Q: Which surface does this antibody Fv cover on its target, the bacterial putative glyoxalase superfamily protein PhnB?

Target: MTRTVFALARYEDPAKAIEFLAAAFGFTAHEVSKDDSGAVVHAELLVGDDMIMIGKGQPGGPGIYVAVDDPDAHHDHAKAAGATITMELVDQSYGSREYGCADIEGNTWFFGTYRP

Starting Fv: VH: EVKLLESGGGLVQPGGSLKLSCAASGFSVEEVMMNWVRQAPGKGLEWIGEINQFNDVPNYTPSLKDKFIISRDNAKNTLYLQMIKVRSEDTALYYCVRHQILENYLDSWGQGTLVTVSA VL: QAVVTQESALTTSPGETVTLTCRSSTGGRRRVLAANWVQEKPDHLFTGLIGGASNRVPGVPARFSGSLIGDKAALTITGAQTEDEAIYFCALRFEFIWVFGGGTKLTVL

Predicted complex (target, then binder):
């Protein structure tokens, strides 16, 4: 499968962020690149059948939407692992059950059933 | 060097409780994901659950989630497994295991502590 | 819920290449995101070998290699040695859980 667009999420501490994204959202580290000092500067995480890129830098980019089959179970897991819920679980008028949250550096995520 | 030492196993009656400990050295339990795994006599390995470095709420194998409580004491560098209302099928060696998320490996294992539930 | 299947036993000889396999029974219902391989030697001495799919734990000999394609993981020992006689467990990662296989007893004659 050939992909053309990849989300890039930036973090001041990418190593800690990757560990959080794995613990809270079930993402899986696929590739992790470090500079000469051992600091993580780039990574690629598996997200379902897709992949996101992680870079070093200031957080605060656009929110990322991830389609999931069971947003209620995903919400409960993410909240338990320390994500801050910013939009409660809701049935949206466009036919999606979804929630929104912030990660440990404040990047915004949405998880829902809608698949465009 | 990295070491994991489980303790607190022993004989327990059905319906009883037991708290297992895993003392870690050579690394900080607060910096990694820690796991409990068990092996019943003549059986393979069963993953019980994990506790991440971000909060105190662990994650469990769904069928086991009401049987165990995983916790940690970062000041003592120690992981715990509280066993609740044990049954004969809970007889096993119990291991603590380090999981390093970035490399995604279960790299360090303790020697195990034996729990025997008398029937 | 997933069942992870491994060969129950394999026999090889010193110097030979042997491959152990590990796969999920979900039929693709839940995606396998990572695989680990762990060696058990007497008496219940466990050592991590491979994680992520192919990441070798530091200190593990280069003759051990791993792969994960779809829902099937493999551990290959290139040039098996007598000290490689052991039980090998795989664990497959699903979104939030690990599931272990039943283990493969490798005999090196």
């Amino acid at each position: 499968m050939t992909r053309t667009v990849f989300a890039l999420a930036r973090y001041e501490d990418p190593a800690k962020a990757i560990e959080f994204l794995a613990a809270a959202f079930g993402f899986t580290a696929h590739e992790v690149s470090k500079d000469d000092s051992g600091a993580v500067v780039h990574a690629e995480l598996l997200v379902g059948d897709d992949m996101i890129m992680i870079g070093k830098g200031q957080p605060g980019g656009p929110g990322i939407y991830v389609a999931v089959d069971d947003p209620d179970a995903h919400h409960d897991h993410a909240k338990a692992a320390g994500a801050t819920i910013t939009m409660e679980l809701v049935d949206q008028s466009y036919g999606s059950r979804e929630y929104g949250c912030a990660d440990i550096e404040g990047n915004t995520w949405f998880f829902g059933t809608y698949r465009p | 060097e990295v070491k994991l030492l489980e303790s607190g196993g022993g004989l327990v009656q059905p319906g009883g409780s037991l708290k297992l400990s895993c003392a870690a050295s050579g690394f900080s339990v607060e910096e990694v994901m820690m796991n409990w795994v068990r092996q019943a006599p003549g059986k393979g390995l069963e993953w019980i659950g994990e506790i991440n470095q971000f909060n105190d709420v662990p994650n469990y194998t769904p069928s086991l989630k009401d049987k165990f409580i995983i916790s940690r004491d970062n000041a003592k560098n120690t992981l715990y497994l509280q066993m609740i209302k044990v049954r004969s099928e809970d007889t096993a060696l119990y291991y603590c295991v380090r999981h390093q998320i970035l490399e995604n490996y279960l790299d360090s294992w303790g020697q195990g502590t034996l729990v025997t539930v008398s029937a | 819920q997933a069942v992870v299947t491994q060969e129950s036993a394999l026999t090889t000889s010193p110097g030979e290449t042997v491959t152990l396999t590990c796969r999920s029974s979900t039929g693709g219902r839940r995606r396998v995101l990572a695989a680990n391989w762990v060696q058990e030697k007497p008496d219940h001495l466990f050592t991590g070998l491979i994680g992520g799919a192919s990441n070798r734990v530091p200190g593990v000999p280069a003759r051990f290699s791993g792969s994960l394609i779809g829902d099937k993981a493999a551990l290959t020992i290139t040039g098996a040695q007598t000290e490689d006689e052991a039980i090998y467990f795989c664990a497959l990662r699903f979104e939030f859980i690990w599931v272990f296989g039943g283990g493969t007893k490798l005999t090196v004659l």

A: It covers alanine-rich helical stretches, A15 to F25 and H74 to A81, with adjoining strands and loops. Numbering is sequential along each chain; binder residues carry VH or VL, and unprefixed residues are the target's. Every structure here is modelled, and every outcome is predicted from it rather than measured.

Q: With the starting design as the reference, how does VH N52→Q + VH Q100→L fare?

A: It ranks lower. Either amide at VH 52 rests against A23, and neither residue at VH 100 holds a contact, so the contacts leave the drop unexplained.

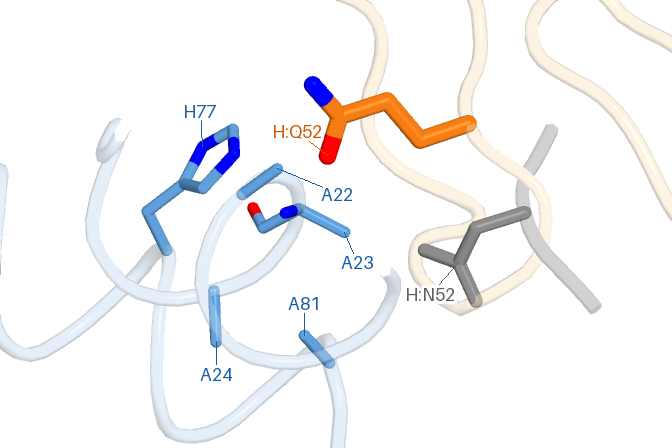
VH N52→Q, old side chain gray and new orange, with target A23, H77 and A81 in blue. Only one of the repeated predictions is pictured each time, with dashes for its possible hydrogen bonds; the text follows the consensus of the predictions, so the two can differ.

Q: What about VH F54→L + VH N55→Y + VH I101→Y + VL F96→M?

A: This variant ranks far lower and cannot be placed reliably. It removes two well-packed rings: VH F54 against K16, E19, F20 and I104, and VL F96 against A24, F25, G26, H74 and H77. No single replacement can be blamed.

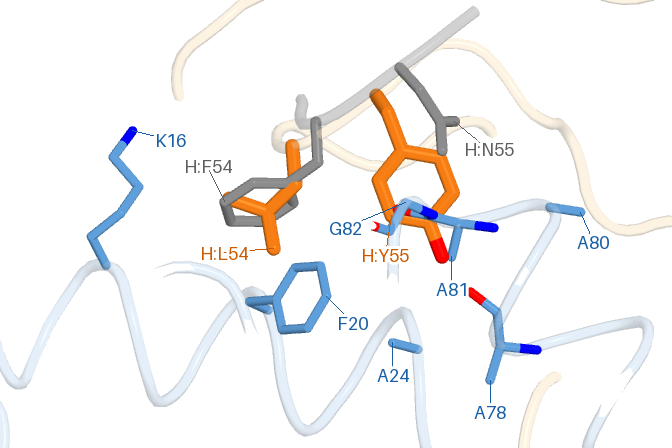
VH F54→L + VH N55→Y, laid onto the reference pose, near K16, F20 and A81.

Q: And VH L102→R + VL F96→L?

A: The pair is computed to be strongly unfavorable, with no dependable pose. Arginine may suit the nonpolar A15 and I18 poorly, but the VL ring disappears too.

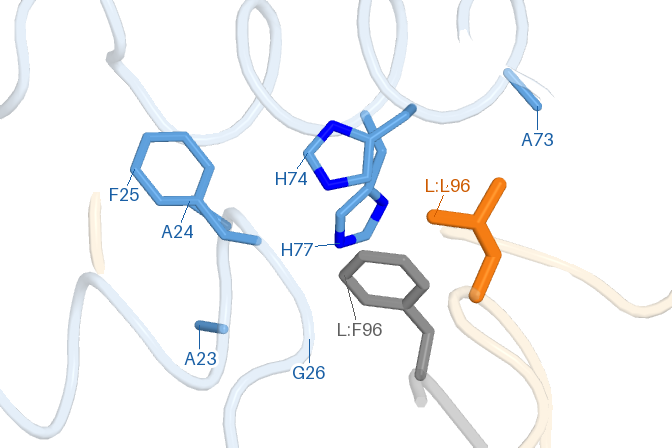
VL F96→L beside F25, G26, H74 and H77.

Q: What does VH F54→L + VH I101→E do?

A: The modelled interaction gets much weaker, and its geometry is uncertain. VH I101 lies against E19, so glutamate there may bring like charges together.

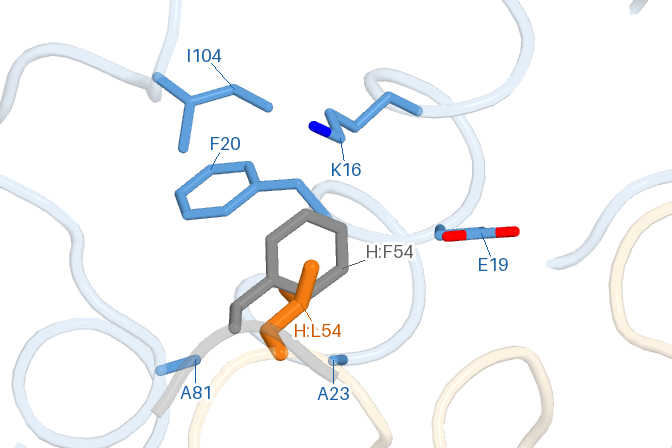
VH F54→L among K16, E19, F20 and I104.

Q: How does VH Q53→P + VH N55→G compare?

A: It ranks about level. VH 53 loses its hydrogen bond to E19, and VH 55 its bonds to the A80 and A81 backbone. New packing of VH F54 against A81 may compensate.

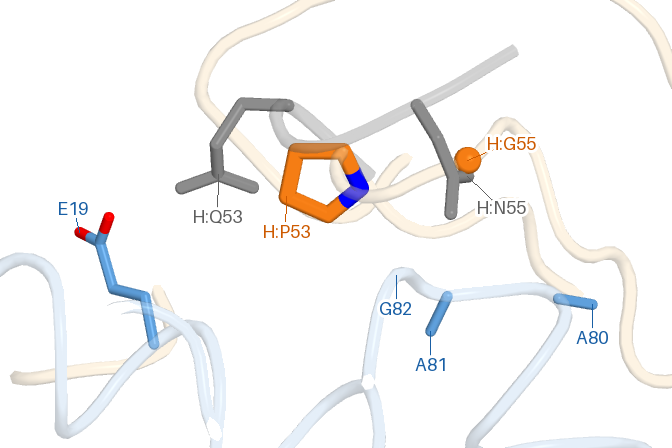
VH Q53→P + VH N55→G with E19, A80 and A81.

Q: What happens with VH F54→R + VH L102→N?

A: It ranks far lower, without a trustworthy pose. Both hydrophobic side chains on the helix around E19 become polar, which plausibly undermines packing.

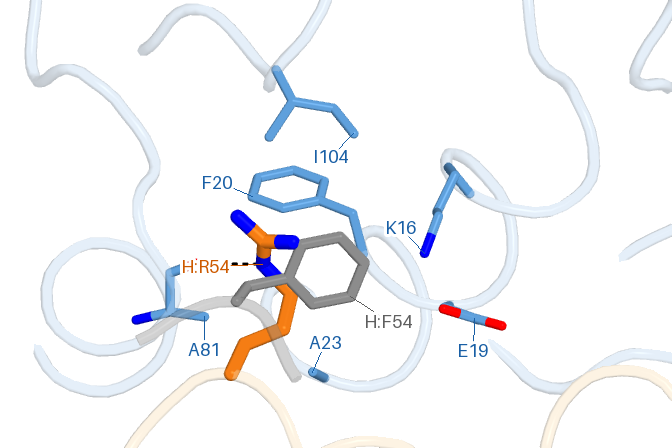
VH F54→R near K16, E19 and F20.

Q: And VH N55→G + VH N59→D?

A: The modelled interaction is essentially unchanged. Aspartate turns a glancing contact with H77 into a hydrogen bond, while glycine gives up the backbone bonds and VL F96 loses H74.

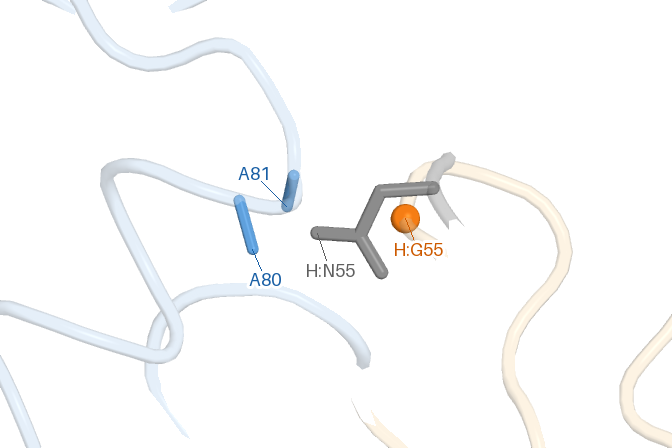
VH N55→G by A80 and A81, with the old binder laid onto the new pose.

Q: What of VH F54→R + VH N55→S?

A: This is computed to be unfavorable. Arginine keeps F20, reaches A23 and bonds to the A81 backbone, but leaves K16, E19 and I104; serine merely rests on A80. The new contacts apparently fall short of the old.

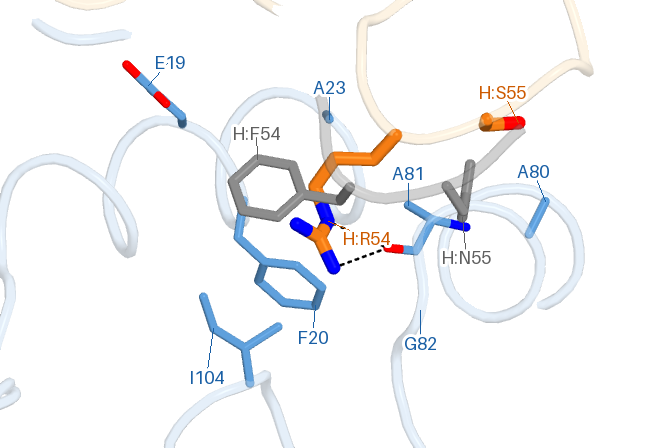
VH F54→R + VH N55→S with F20, A23, A80 and A81.

Q: Where does VH E31→D + VH N55→G rank?

A: About even with the reference. Either acid only grazes E19, and VH Q53 loses its bond there, while VH F54 gains A23 and A81. The backbone bonds from VH N55 again look dispensable.

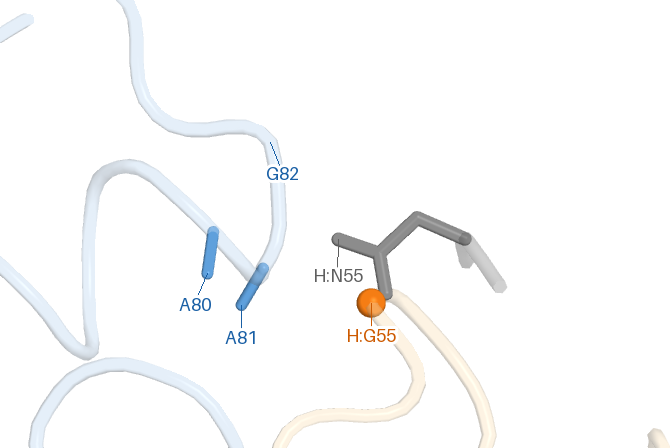
VH N55→G beside A80, A81 and G82.

Q: How about VH E31→I + VH N52→Y + VH N59→S + VH N104→Y?

A: The modelled interaction gets far weaker, leaving no reliable arrangement. Tyrosine at VH 52 might crowd A23; the other replaced residues only brush the target, so the cause is uncertain.

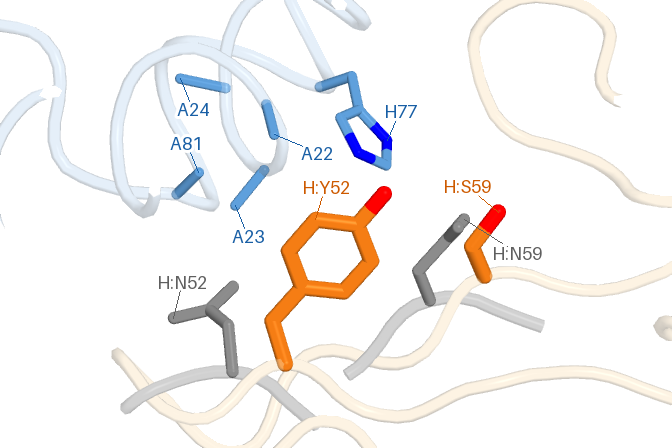
VH N52→Y + VH N59→S near A23 and H77.

Q: And VH N55→P + VH N104→I + VL L33→Y + VL F96→L?

A: It ranks far lower, and its new contacts are unresolved. Losing the VL F96 ring is one suspect, alongside proline constraining its loop and a bulkier side chain facing T28.

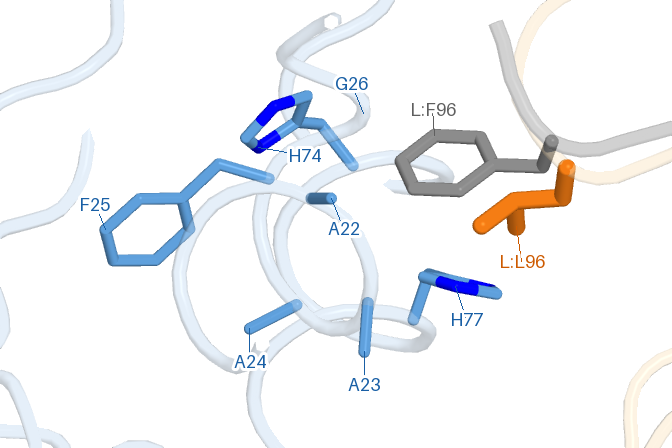
VL F96→L, laid onto the reference pose, by F25, H74 and H77.

Q: What comes of VH N55→K + VL F96→I?

A: The modelled interaction gets weaker. Lysine lies along A80 to G82 without the backbone bonds. Isoleucine retains only H77, suggesting it cannot span the patch a flat ring covers.

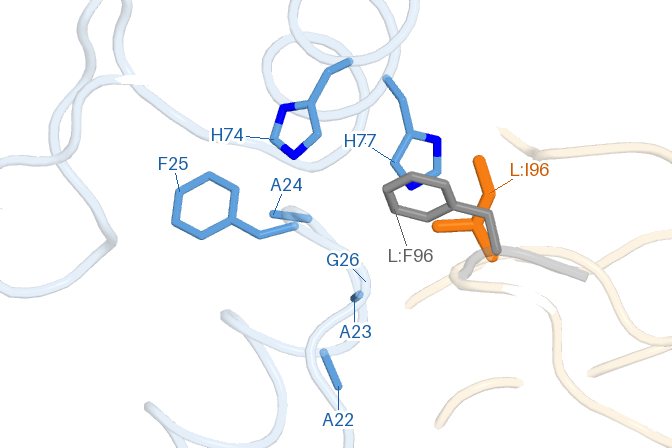
VL F96→I with A24, F25, G26, H74 and H77.

Q: How does VH N52→Q + VH N55→I + VH E103→R + VL E95→R do?

A: It ranks lower. Glutamine adds hydrogen bonds to H77 and the A23 backbone, and VL R95 bonds to the A67 backbone. Losses may outweigh these, including the VL R31 salt bridge to D49 and packing at K16 and T28.

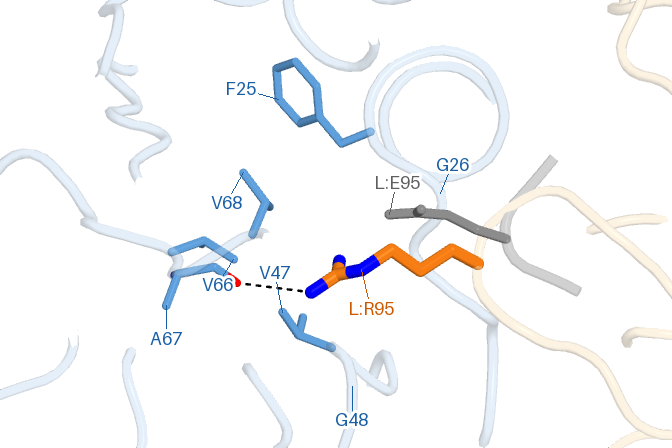
VL E95→R near G26, G48 and A67.

Q: What about VL E95→A + VL I97→V?

A: This variant ranks higher and becomes the reference. Alanine largely withdraws from G26, and VL 97 stays out of contact, while VH F54 gains A23 and A81, and VH N55 gains A80. Trimming may let the Fv settle onto the helices. The VL R31 salt bridge and VL L33 contact with T28 vanish, so neither seems essential.

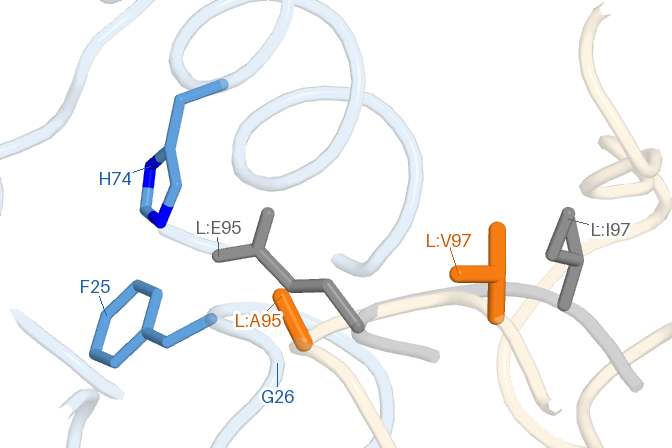
VL E95→A + VL I97→V with F25, G26 and H74.

Q: From there, what does VH N55→F + VL V32→L give?

A: Little change in rank, so the reference stays. Phenylalanine trades a bond to the A80 backbone for packing that extends to G82, while leucine loses valine's contacts with H30 and L46.

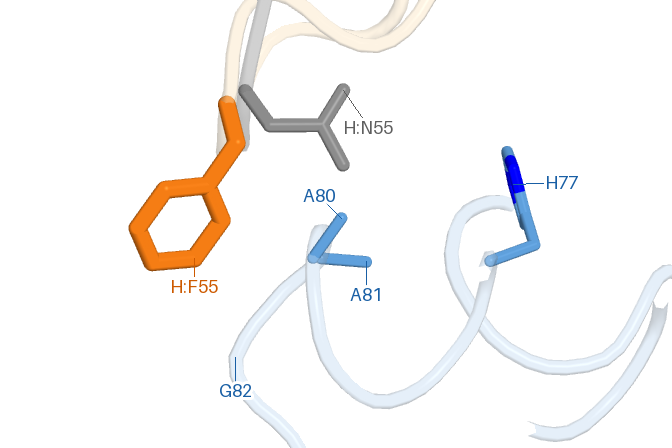
VH N55→F beside A80, A81 and G82.

Q: And VH E31→K + VH N52→Q + VH F54→Y + VH P58→V?

A: The set is computed to be favorable and is carried forward. Glutamine adds a hydrogen bond to the A23 backbone, and VH V57 gains H77 and A81. Tyrosine only skims K16, so the old ring's broad packing appears replaceable. VH 31 and VH 58 make no lasting contact before or after. Glutamine also occurs in lower-ranking variants, so credit belongs to the combination.

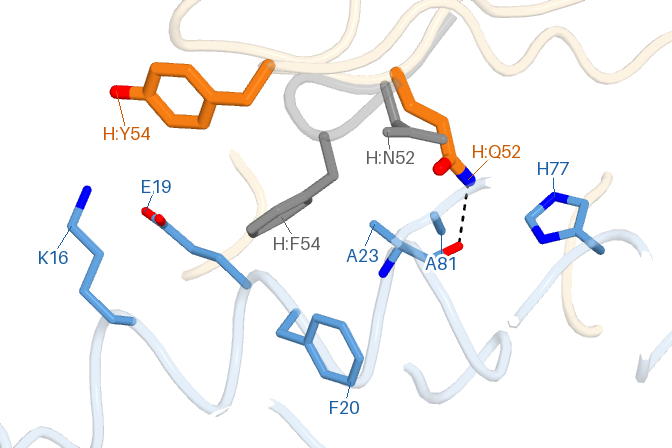
VH F54→Y + VH N52→Q near K16, A23, H77 and A81.

Q: How does VH Y105→T + VL F94→Y fare?

A: It ranks far lower and is not kept. Neither position steadily touches the target, yet VH I101 loses A22, VH L102 loses E19 and VH N104 loses its packing on A29. The replacements may disturb the support for that VH loop.

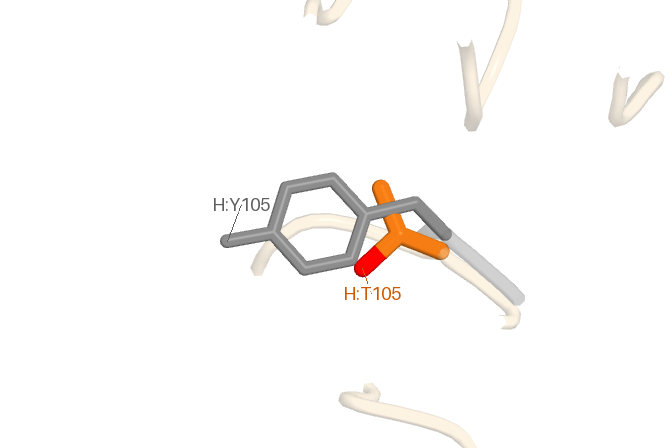
VH Y105→T, with no target residue close enough to draw.

Q: Which design is best overall?

A: The one carrying VH E31→K + VH N52→Q + VH F54→Y + VH P58→V + VL E95→A + VL I97→V. It ranks far higher than the start, with a confidently predicted interface.

Its sequence: VH: EVKLLESGGGLVQPGGSLKLSCAASGFSVEKVMMNWVRQAPGKGLEWIGEIQQYNDVVNYTPSLKDKFIISRDNAKNTLYLQMIKVRSEDTALYYCVRHQILENYLDSWGQGTLVTVSA VL: QAVVTQESALTTSPGETVTLTCRSSTGGRRRVLAANWVQEKPDHLFTGLIGGASNRVPGVPARFSGSLIGDKAALTITGAQTEDEAIYFCALRFAFVWVFGGGTKLTVL

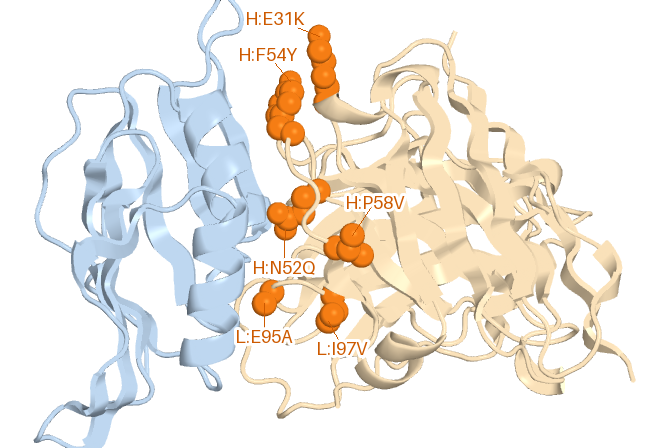
The final complex, target pale blue and binder pale orange, with side chains that differ from the start as orange spheres.

Q: What does this target want from a binder?

A: The predictions favor nonpolar cover for the helices: VH M33 on A23, VH I101 on E19 and A22, VH L102 on A15 and I18, VH V57 on H77, A80 and A81, and an aromatic VL F96 between F25 and H77. Amides supply hydrogen bonds, from VH Q53 to E19, VH N59 to H77, and VH Q52 and VH N104 to the backbone of A23 and A29. Across the strands and loops, small nonpolar VL V32 and VL A53 meet H30, VL R93 lies on T28, and positive VL R30 pairs with D49.

VH 55 tolerates both glycine and phenylalanine. The predictions disfavor variants that remove the ring at VL 96 or VH 54, make VH 101 or VH 102 polar, or alter VH Y105 and VL F94 together. Because the replacements all come in groups, each single-position preference remains an inference.